Student: The site on this bacterial acylphosphatase has a helix glutamate that the starting antibody Fv meets with both an arginine and a phenylalanine. What does the surface around it want from a binder?

Target: MTERQRRYFLVAGRVQGVGFRYFTRATACELGLGGFVRNRPDGLVEIEVEGEVVAMGEFEKAVRKGPPGARVETFTTEPRPLAASSPREFTIAV

Starting Fv: VH: EVQLQQSGADLVKPGASVKLSCTASGFNFIDEFLHWVKQRPEQGLEWIGRIWPMFGQTKYDPKFQGKATITTDTSSNTAYLQLSSLTSEDTAVYYCASQDLRYIPALDYWGQGTSVTVSS VL: DIQMTQSPASLSASVGETVTITCRASGNINNNLAWYQQKQGKSPQLLVYSADRLADGVPSRFSGSGSGTQYSLKINSLQPEDFGSYYCQHQLLGRITFGGGTKLEIK

Here is the predicted structure of the unmutated complex.
């Protein structure tokens, strides 16, 4: 039995221009998760991600730490409804 | 023109160490995961681990913790696999393989393999 | 940990036949499955990724299918160059797991 969830993350700090979006995408892909990551004009990074709950937990740990050169100062998360069909990809959105 | 070129065969003694190399040509692997895979004679494929060169981050199968060390030299586009405390169980062909998660979530390029023989 | 059970372990078939190789996961792997071909004395080569997507340059007689825990590789109208070993592969939680392999031999 595999439990699934979808979550939204909002990340603040030194998180743009430090490879954060590429780190996030590669992490999600390696963990088998779908969704997107996007730079916001206000300097924040937002993430929406869906998949198996154990993989979702590993994803959150990784993103809270971020890549070398990033400094995550604030990390906000909230649940979201599952997508109508499970996303097969994780993308860097505009 | 895309290739992963591996170092030549090694014959080594038990207890020694060996360091295998894998050099990419036709692409820059800093943005890719670089994996090492073991295949014993007449056996299947065993994943050893991988490195993410851009961030220097590694992961290993628990069976290879303490046995294998994966490193890179990004200026020469080369990855290395060091195997320590060699035994007859380490006699195998070792492959490197690349994974570019921007395009294909699979091991899309493979080296030709390096044969390691541990003589007892 | 997800275990991958690949069957059959070996298979004999004639040129022109259609064969199916299966891979069963111990849990739902959400189509994160690849298939590789390894010819005698050669390195593995990617055939299928994401369960059903054919890699570039792979003949259309190969196809992947499945979902959840059950996945298959089908080879239609077997050709002499198709004989060799086949492996499924899954990636989860940063780990790669290969199936035990299927050796496809000429009958």
């Amino acid at each position: 039995m595999t439990e699934r969830q979808r979550r939204y993350f909002l990340v603040a700090g030194r998180v743009q221009g430090v490879g954060f979006r590429y780190f996030t995408r590669a992490t999600a892909c390696e963990l088998g998760l779908g969704g997107f990551v996007r730079n916001r004009p206000d300097g924040l990074v937002e993430i929406e991600v869906e998949g198996e709950v154990v993989a979702m937990g590993e994803f959150e740990k990784a993103v809270r730490k971020g890549p070398p050169g990033a400094r995550v100062e604030t990390f906000t998360t909230e649940p979201r409804p599952l997508a109508a069909s499970s996303p097969r990809e994780f993308t860097i959105a505009v | 023109e895309v290739q992963l070129q591996q170092s030549g065969a090694d014959l080594v003694k038990p207890g020694a160490s060996v360091k295998l190399s894998c050099t990419a040509s036709g692409f820059n692997f800093i943005d890719e995961f670089l994996h090492w895979v073991k295949q014993r004679p007449e056996q299947g494929l065993e994943w050893i681990g991988r490195i993410w060169p851009m961030f220097g981050q590694t992961k290993y199968d628990p069976k290879f913790q303490g046995k294998a060390t994966i490193t890179t030299d990004t200026s020469s586009n080369t990855a290395y696999l060091q195997l320590s405390s060699l035994t007859s169980e380490d006699t195998a062909v070792y492959y490197c393989a690349s994974q570019d998660l921007r395009y294909i979530p699979a091991l899309d390029y493979w080296g030709q393999g390096t044969s390691v023989t541990v003589s007892s | 940990d997800i275990q991958m059970t690949q069957s059959p372990a070996s298979l004999s078939a004639s040129v022109g036949e259609t064969v199916t190789i299966t891979c069963r996961a111990s849990g739902n792997i959400n189509n994160n499955l690849a298939w590789y071909q390894q010819k005698q004395g050669k390195s593995p080569q990617l055939l299928v990724y994401s369960a059903d997507r054919l890699a570039d340059g792979v003949p259309s007689r190969f196809s992947g299918s499945g979902s959840g825990t059950q996945y298959s590789l089908k080879i239609n109208s077997l050709q002499p160059e198709d004989f060799g070993s086949y492996y499924c592969q899954h990636q989860l939680l940063g780990r790669i797991t290969f199936g035990g392999g299927t050796k496809l031999e000429i009958k």

Tutor: We can ask the predictions, since every structure and effect here comes from comparing computed interfaces and none is measured. Numbering is sequential along each chain. Binder residues carry VH or VL, and the others, like that glutamate, Glu30, belong to the target.

Student: One mutant combines VH F55V, VL D52K and VL L93V. VH Phe55 rests against Phe23, Pro67 and Pro68, VL Asp52 pairs with Arg88, and VL Leu93 touches Leu31, Val54, Ala55 and Glu58. What happens?

Tutor: Predicted binding is reduced, and no reliable pose emerges. Shrinking two hydrophobic side chains and putting a positive charge near Arg88 could each contribute.

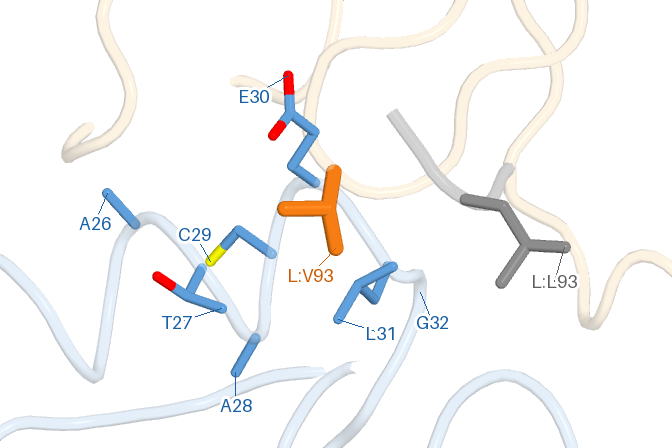
VL L93V, overlaid on the earlier pose near target residues Ala26 to Gly32, with the old side chain gray, the new one orange and the target blue. Throughout, dashed lines are the polar contacts of just the one model drawn; the description keeps to bonds found in a majority of the models.

Student: What about VH W52Y, VH A106G and VL N31I? VH Trp52 lies against Phe23 and Ala26, VH Ala106 has no steady contact, and VL Asn31 grazes Arg88.

Tutor: Predicted binding is greatly improved, and this becomes the parent sequence. VH Tyr52 keeps Ala26, VL Ile31 leans on Arg88, and VH Gly106 makes no steady contact. VH Asp31 and VH Met54 now reach Tyr22, and VH Asp31 pairs with Arg25, while VL Arg53 loses its salt bridge to Glu89. The smaller ring may let the loops settle closer, but no single swap can take the credit.

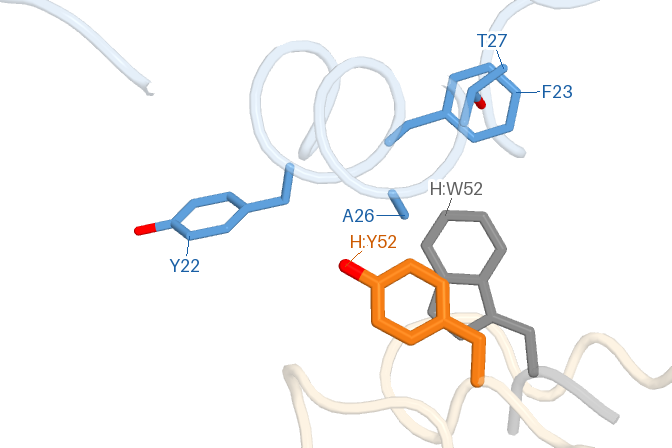
VH W52Y beside target Tyr22, Phe23, Ala26 and Thr27.

Student: And VH F33M, in CDR-H1, where the ring covers Ala26 and Glu30?

Tutor: It is a far poorer predicted binder, with no dependable pose. Methionine is hydrophobic too, so the helix probably needs the flat, rigid shape of the ring.

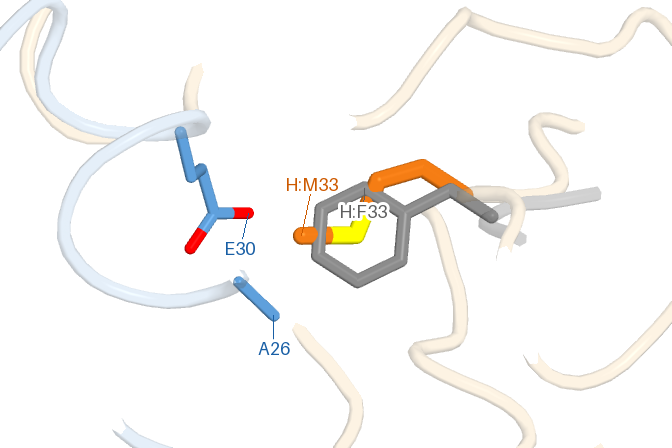
VH F33M with target Ala26 and Glu30.

Student: Take VH D31G, VL R53Y and VL G94S. VH Asp31 touches Tyr22 and pairs with Arg25, VL Arg53 lies against Arg88 despite their like charges, and VL Gly94 brushes Glu30.

Tutor: The set is predicted to be deleterious. VH Gly31 holds Arg25 through a backbone hydrogen bond, VL Tyr53 stays against Arg88, and both VL Ser94 and the VL Leu93 backbone hydrogen-bond to Glu30. However, Glu30 loses its salt bridge to VH Lys59 and its contact with VL Gln91. The new bonds may not repay the loss of charge pairs at Arg25 and Glu30.

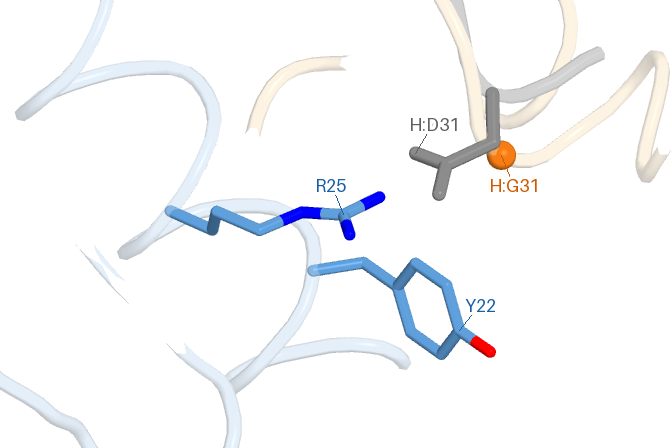
VH D31G with target Tyr22 and Arg25.

Student: How does VL G94D fare alone, at that CDR-L3 glycine skimming Glu30?

Tutor: Predicted binding is reduced. The aspartate presses against Glu30 and makes a backbone hydrogen bond, but it brings two negative charges together, a likely cost. VL Gln91 also loses Glu30, and VH Ile104 loses Glu89.

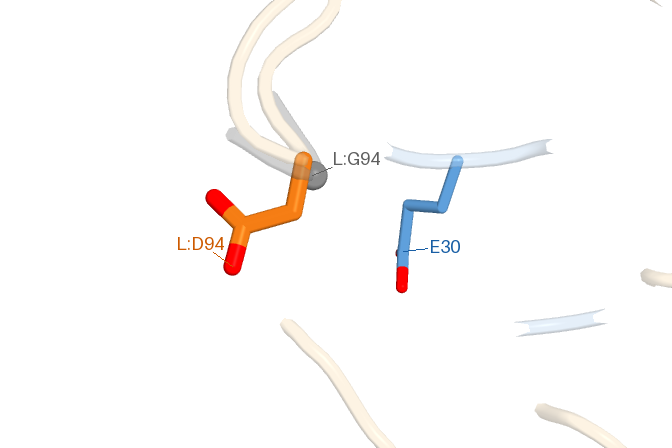
VL G94D next to target Glu30.

Student: VL Asn30, in CDR-L1, lightly touches Arg4 and Glu52. What does N30D do?

Tutor: It is predicted to be neutral, so the parent sequence stays. A salt bridge forms with Arg4, perhaps offset by the nearby negative charge of Glu52.

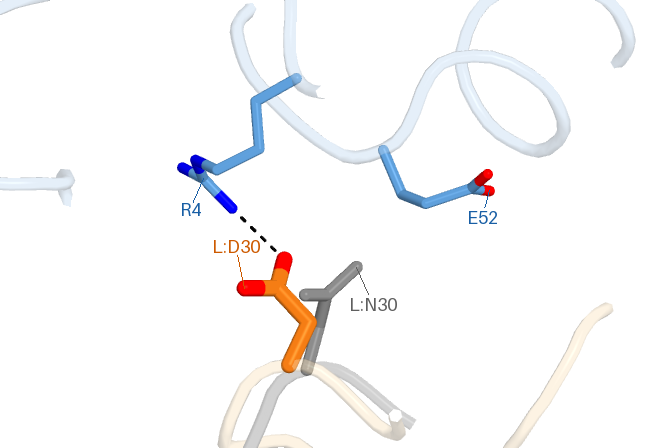
VL N30D with target Arg4 and Glu52.

Student: And VH E32Y, where the CDR-H1 glutamate has no steady target contact?

Tutor: Predicted binding is improved, and the swap is carried forward. The tyrosine has no steady contact either. VH Ile30, though, takes over Tyr22 from VH Asp31 and gains a backbone hydrogen bond to Arg25, which suggests an indirect effect on the loop.

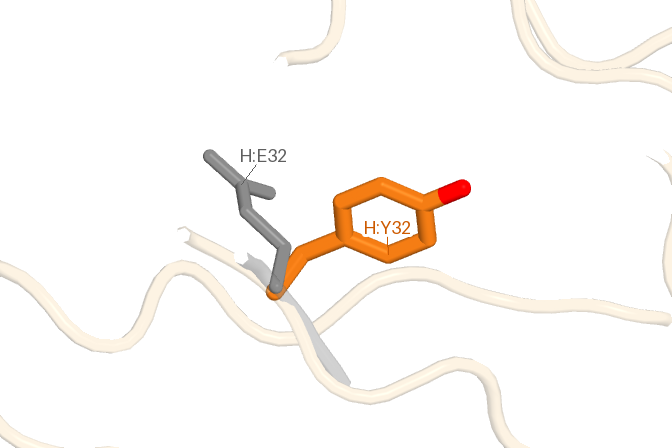
VH E32Y, with no target residue close enough to draw.

Student: VH Arg50, in CDR-H2, forms a salt bridge with Glu30. What about R50Q?

Tutor: That mutant is a poorer predicted binder. Glutamine still hydrogen-bonds to Glu30, and VH Leu101 gains contact with Arg25, but a neutral partner apparently cannot replace the positive charge.

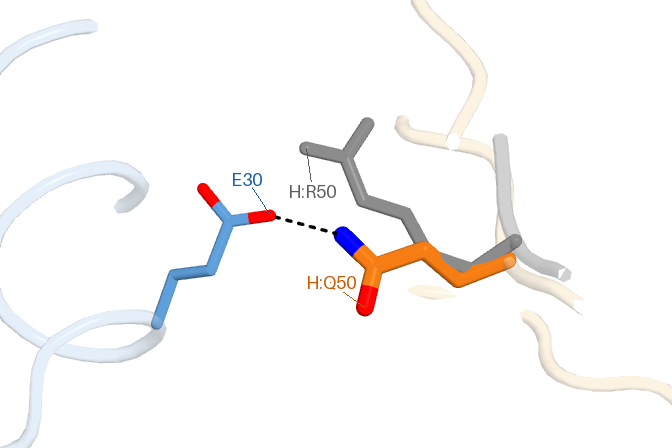
VH R50Q with target Glu30.

Student: Consider VH I30G, VH L101E and VL N30D. VH Ile30 holds Tyr22 and Arg25, VH Leu101 sits over Ala26 and Cys29, and VL Asn30 now has no steady contact.

Tutor: Predicted binding is sharply reduced, and the pose becomes uncertain. VL N30D was neutral earlier, so suspicion falls on the VH swaps. One removes a side chain from Tyr22, and the other brings a charge to a nonpolar patch.

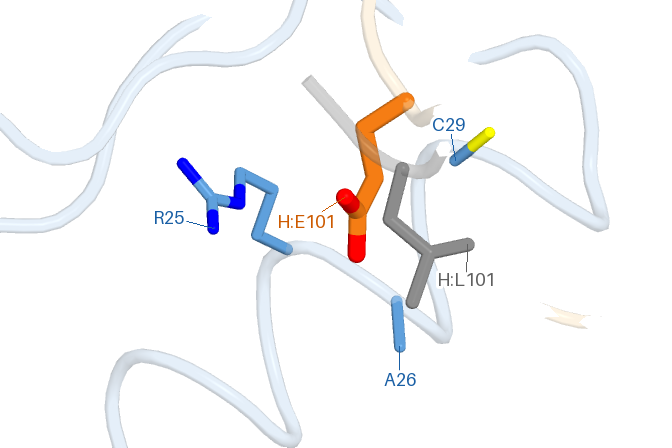
VH L101E with target Arg25, Ala26 and Cys29.

Student: What of VL S50W, in CDR-L2, where the serine has a backbone hydrogen bond with Arg88?

Tutor: Predicted binding is essentially unchanged, and the swap is not kept. Tryptophan lies against Arg88 and Glu89, seemingly an even trade for the hydrogen bond.

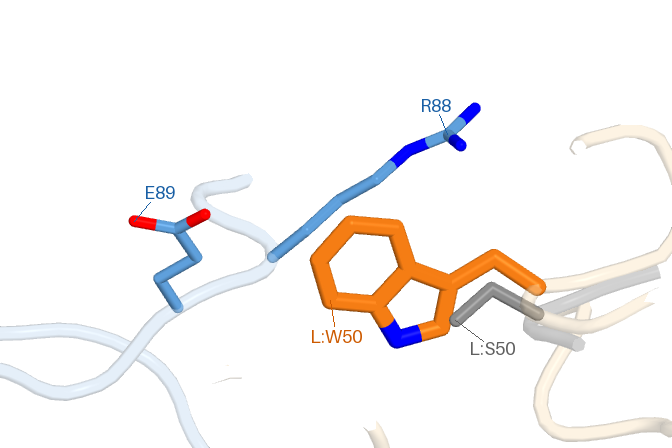
VL S50W with target Arg88 and Glu89.

Student: How about VH L101N, VL N30Y and VL Q91R? VH Leu101 covers Ala26 and Cys29, VL Asn30 lacks a steady partner, and VL Gln91 just reaches Glu30.

Tutor: Together they are predicted to be strongly deleterious. VH Asn101 keeps Cys29 but loses Ala26. VL Tyr30 meets Thr2 and Glu52, and VL Arg91 lies against Glu30 and bonds to the backbone of Cys29 and Glu30. Hydrogen bonds from VL Asn28 to Thr2 and VL Ser50 to Arg88 disappear. A polar residue at VH 101 is again a suspect, though it is not tested alone.

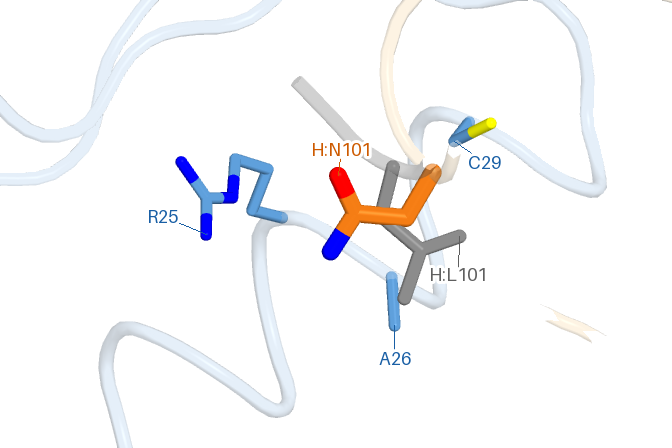
VH L101N with target Arg25, Ala26 and Cys29.

Student: VL Ile31 now only grazes Arg88. What does I31G do?

Tutor: It is predicted to be neutral and is left behind. Glycine makes no steady contact, and the VL Ser50 bond to Arg88 goes too, so neither interaction seems essential here.

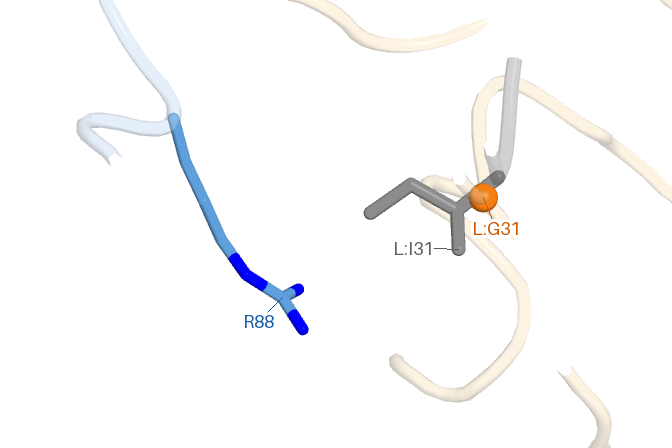
VL I31G near target Arg88.

Student: And VH Y52N, at the CDR-H2 ring resting on Ala26?

Tutor: Predicted binding is greatly reduced. Asparagine hardly reaches Ala26. Since tryptophan and tyrosine both make that contact, this position probably needs an aromatic ring to fill the space over the small alanine.

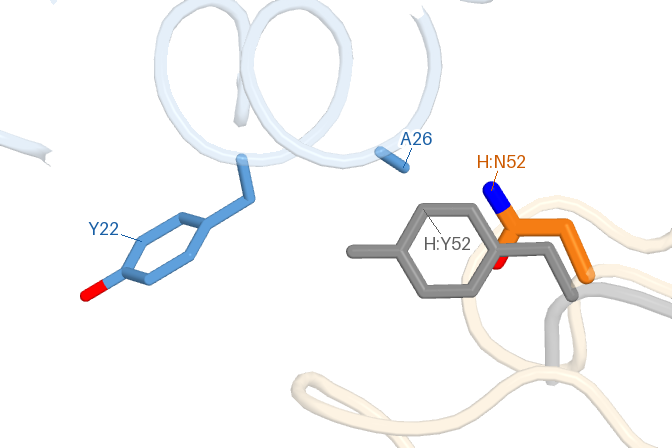
VH Y52N with target Tyr22 and Ala26.

Student: What about VH P105G, where the CDR-H3 proline brushes Cys29?

Tutor: This is a better predicted binder and becomes the parent sequence. Glycine has no steady contact, so contacts don't explain the gain. A freer loop backbone is one possibility.

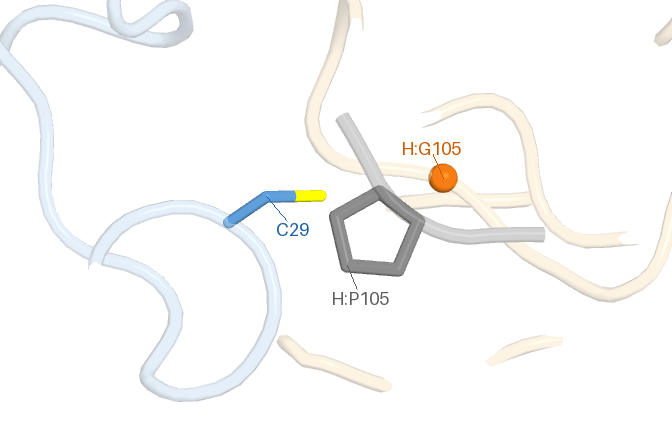
VH P105G near target Cys29.

Student: Suppose VL N32I comes with VL Q91R. VL Asn32 lightly touches Glu30 and Gly32, and VL Gln91 lies against Glu30.

Tutor: The pair is predicted to be beneficial, and both swaps are kept. VL Ile32 settles on Gly32, VL Arg91 hydrogen-bonds to the backbone of Cys29 and Glu30, and VL Asn30 gains Glu52. Arginine suits the free carbonyls at a helix end, and isoleucine can cover an exposed glycine, though their shares are unresolved. The earlier loss involving Q91R may therefore have come from its companions.

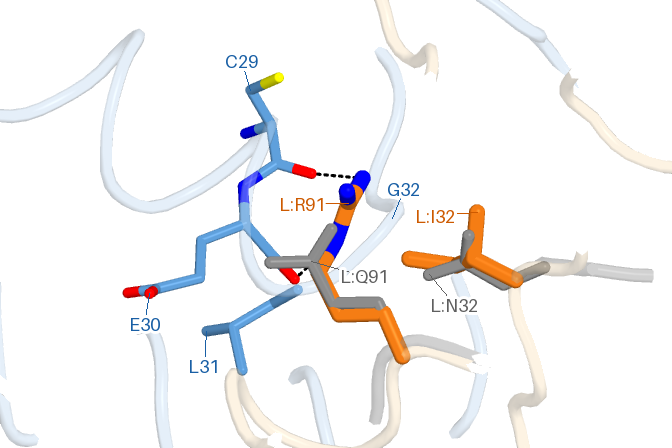
VL Q91R and VL N32I with target Cys29, Glu30, Leu31 and Gly32.

Student: And VL I29G with VL I32T? VL Ile29 skims Thr2, and VL Ile32 covers Gly32.

Tutor: Predicted binding is about the same, so the parent sequence stands. VL Gly29 has no steady contact, VL Thr32 only grazes Gly32, and VL Arg91 loses its bond to Cys29, while VH Ile104 gains Glu89. That new contact may compensate, or the lost ones may matter little.

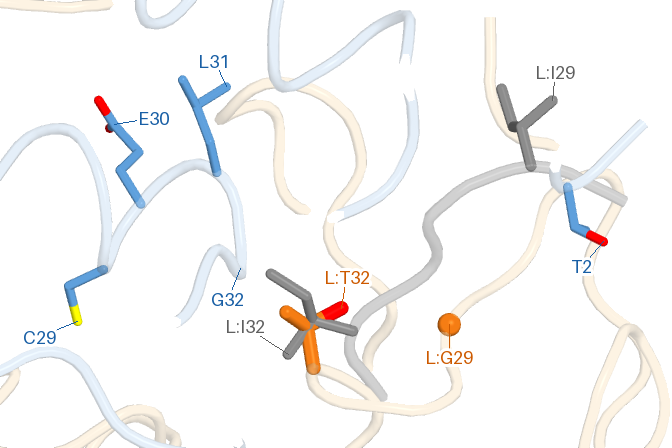
VL I32T and VL I29G with target Thr2 and Cys29 to Gly32.

Student: What about VH K59S, VH I104V and VL R91L? VH Lys59 pairs with Glu30, VH Ile104 touches Gly32, and VL Arg91 bonds to the backbone of Cys29 and Glu30.

Tutor: They make a poorer predicted binder. VH Ser59 and VL Leu91 keep only faint contacts, and VH Val104 shifts to Arg88 and Glu89. VH Arg50 and VL Gly94 add contacts with Glu30, as VL Ile31 does with Arg88, but VL Asn30 loses Glu52 and VL Leu93 loses Leu31. Removing two positive charges around Glu30 is a plausible cause.

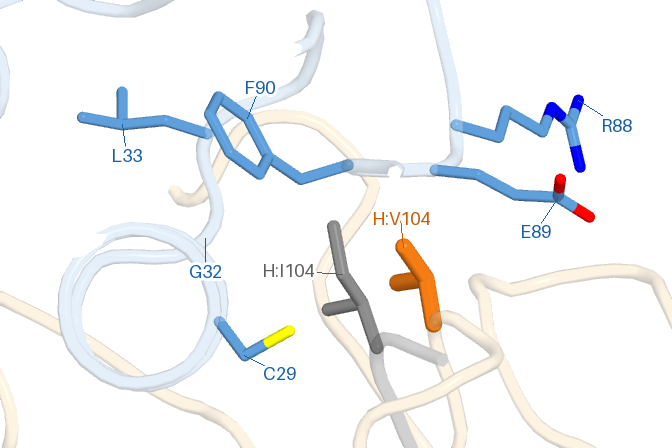
VH I104V with target Cys29, Gly32, Leu33, Arg88, Glu89 and Phe90.

Student: And VH R102V, VL N30T and VL G94H? VH Arg102 grazes Arg25, VL Asn30 bonds to the Leu31 backbone and touches Glu52, and VL Gly94 brushes Glu30 and Leu31.

Tutor: Predicted binding is reduced. VH Val102 just reaches Arg25 and Phe90, and VL Thr30 loses the hydrogen bond, skimming Thr2 and Glu52. VL His94 lies against Glu30 and bonds to it, and VL Leu93 gains Glu58. The VH Lys59 salt bridge is lost, as in the serine mutant at VL 94, so a side chain there may disturb the partners of Glu30.

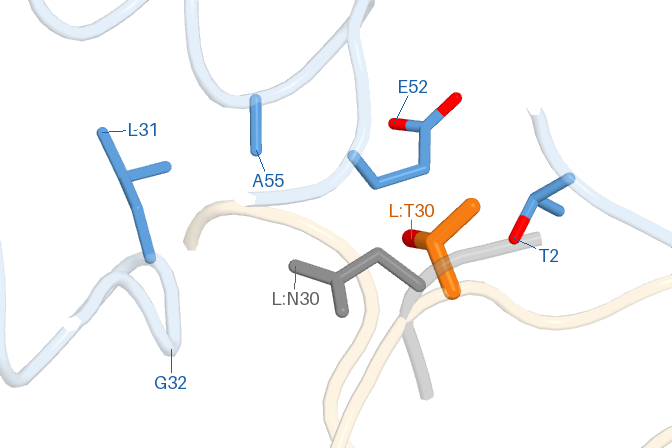
VL N30T with target Thr2, Leu31, Gly32, Glu52 and Ala55.

Student: Which design comes out best overall?

Tutor: The one carrying VH E32Y, W52Y, P105G and A106G with VL N31I, N32I and Q91R. It is a far better predicted binder than the start, with a confidently modelled interface.

Its sequence: VH: EVQLQQSGADLVKPGASVKLSCTASGFNFIDYFLHWVKQRPEQGLEWIGRIYPMFGQTKYDPKFQGKATITTDTSSNTAYLQLSSLTSEDTAVYYCASQDLRYIGGLDYWGQGTSVTVSS VL: DIQMTQSPASLSASVGETVTITCRASGNINIILAWYQQKQGKSPQLLVYSADRLADGVPSRFSGSGSGTQYSLKINSLQPEDFGSYYCQHRLLGRITFGGGTKLEIK

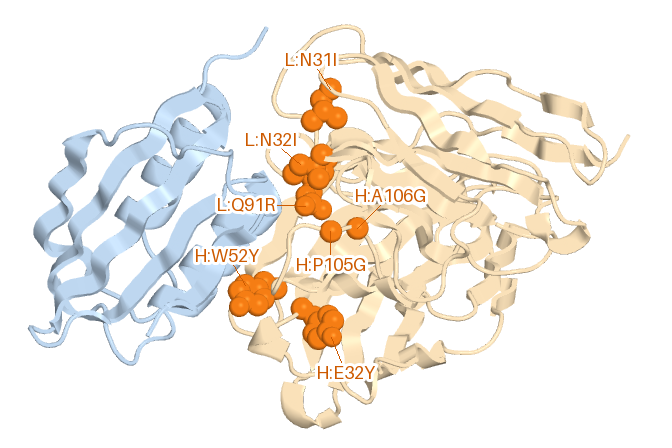
The whole final complex, with the target pale blue, the binder pale orange and side chains that differ from the start as orange spheres.

Student: So what does this target want?

Tutor: The predictions favor aromatic rings at VH 33 and VH 52 over Ala26, and a positive charge at VH 50 for Glu30. Single swaps support each of these.

Combined swaps suggest, less firmly, lysine at VH 59 for Glu30 and arginine at VL 91 for the helix end. They also point to aspartate at VH 31 for Arg25 and at VL 52 for Arg88, and to hydrophobic side chains at VH 30, VH 55, VH 101 and VL 93. Tyrosine at VH 32 and glycine at VH 105 seem to help indirectly, while VL 31 and VL 50 tolerate change.

The predictions argue against losing the rings over Ala26, stripping positive charge from around Glu30 or adding negative charge beside it. Polar residues at VH 101 and replacements for the glycine at VL 94 also look best avoided.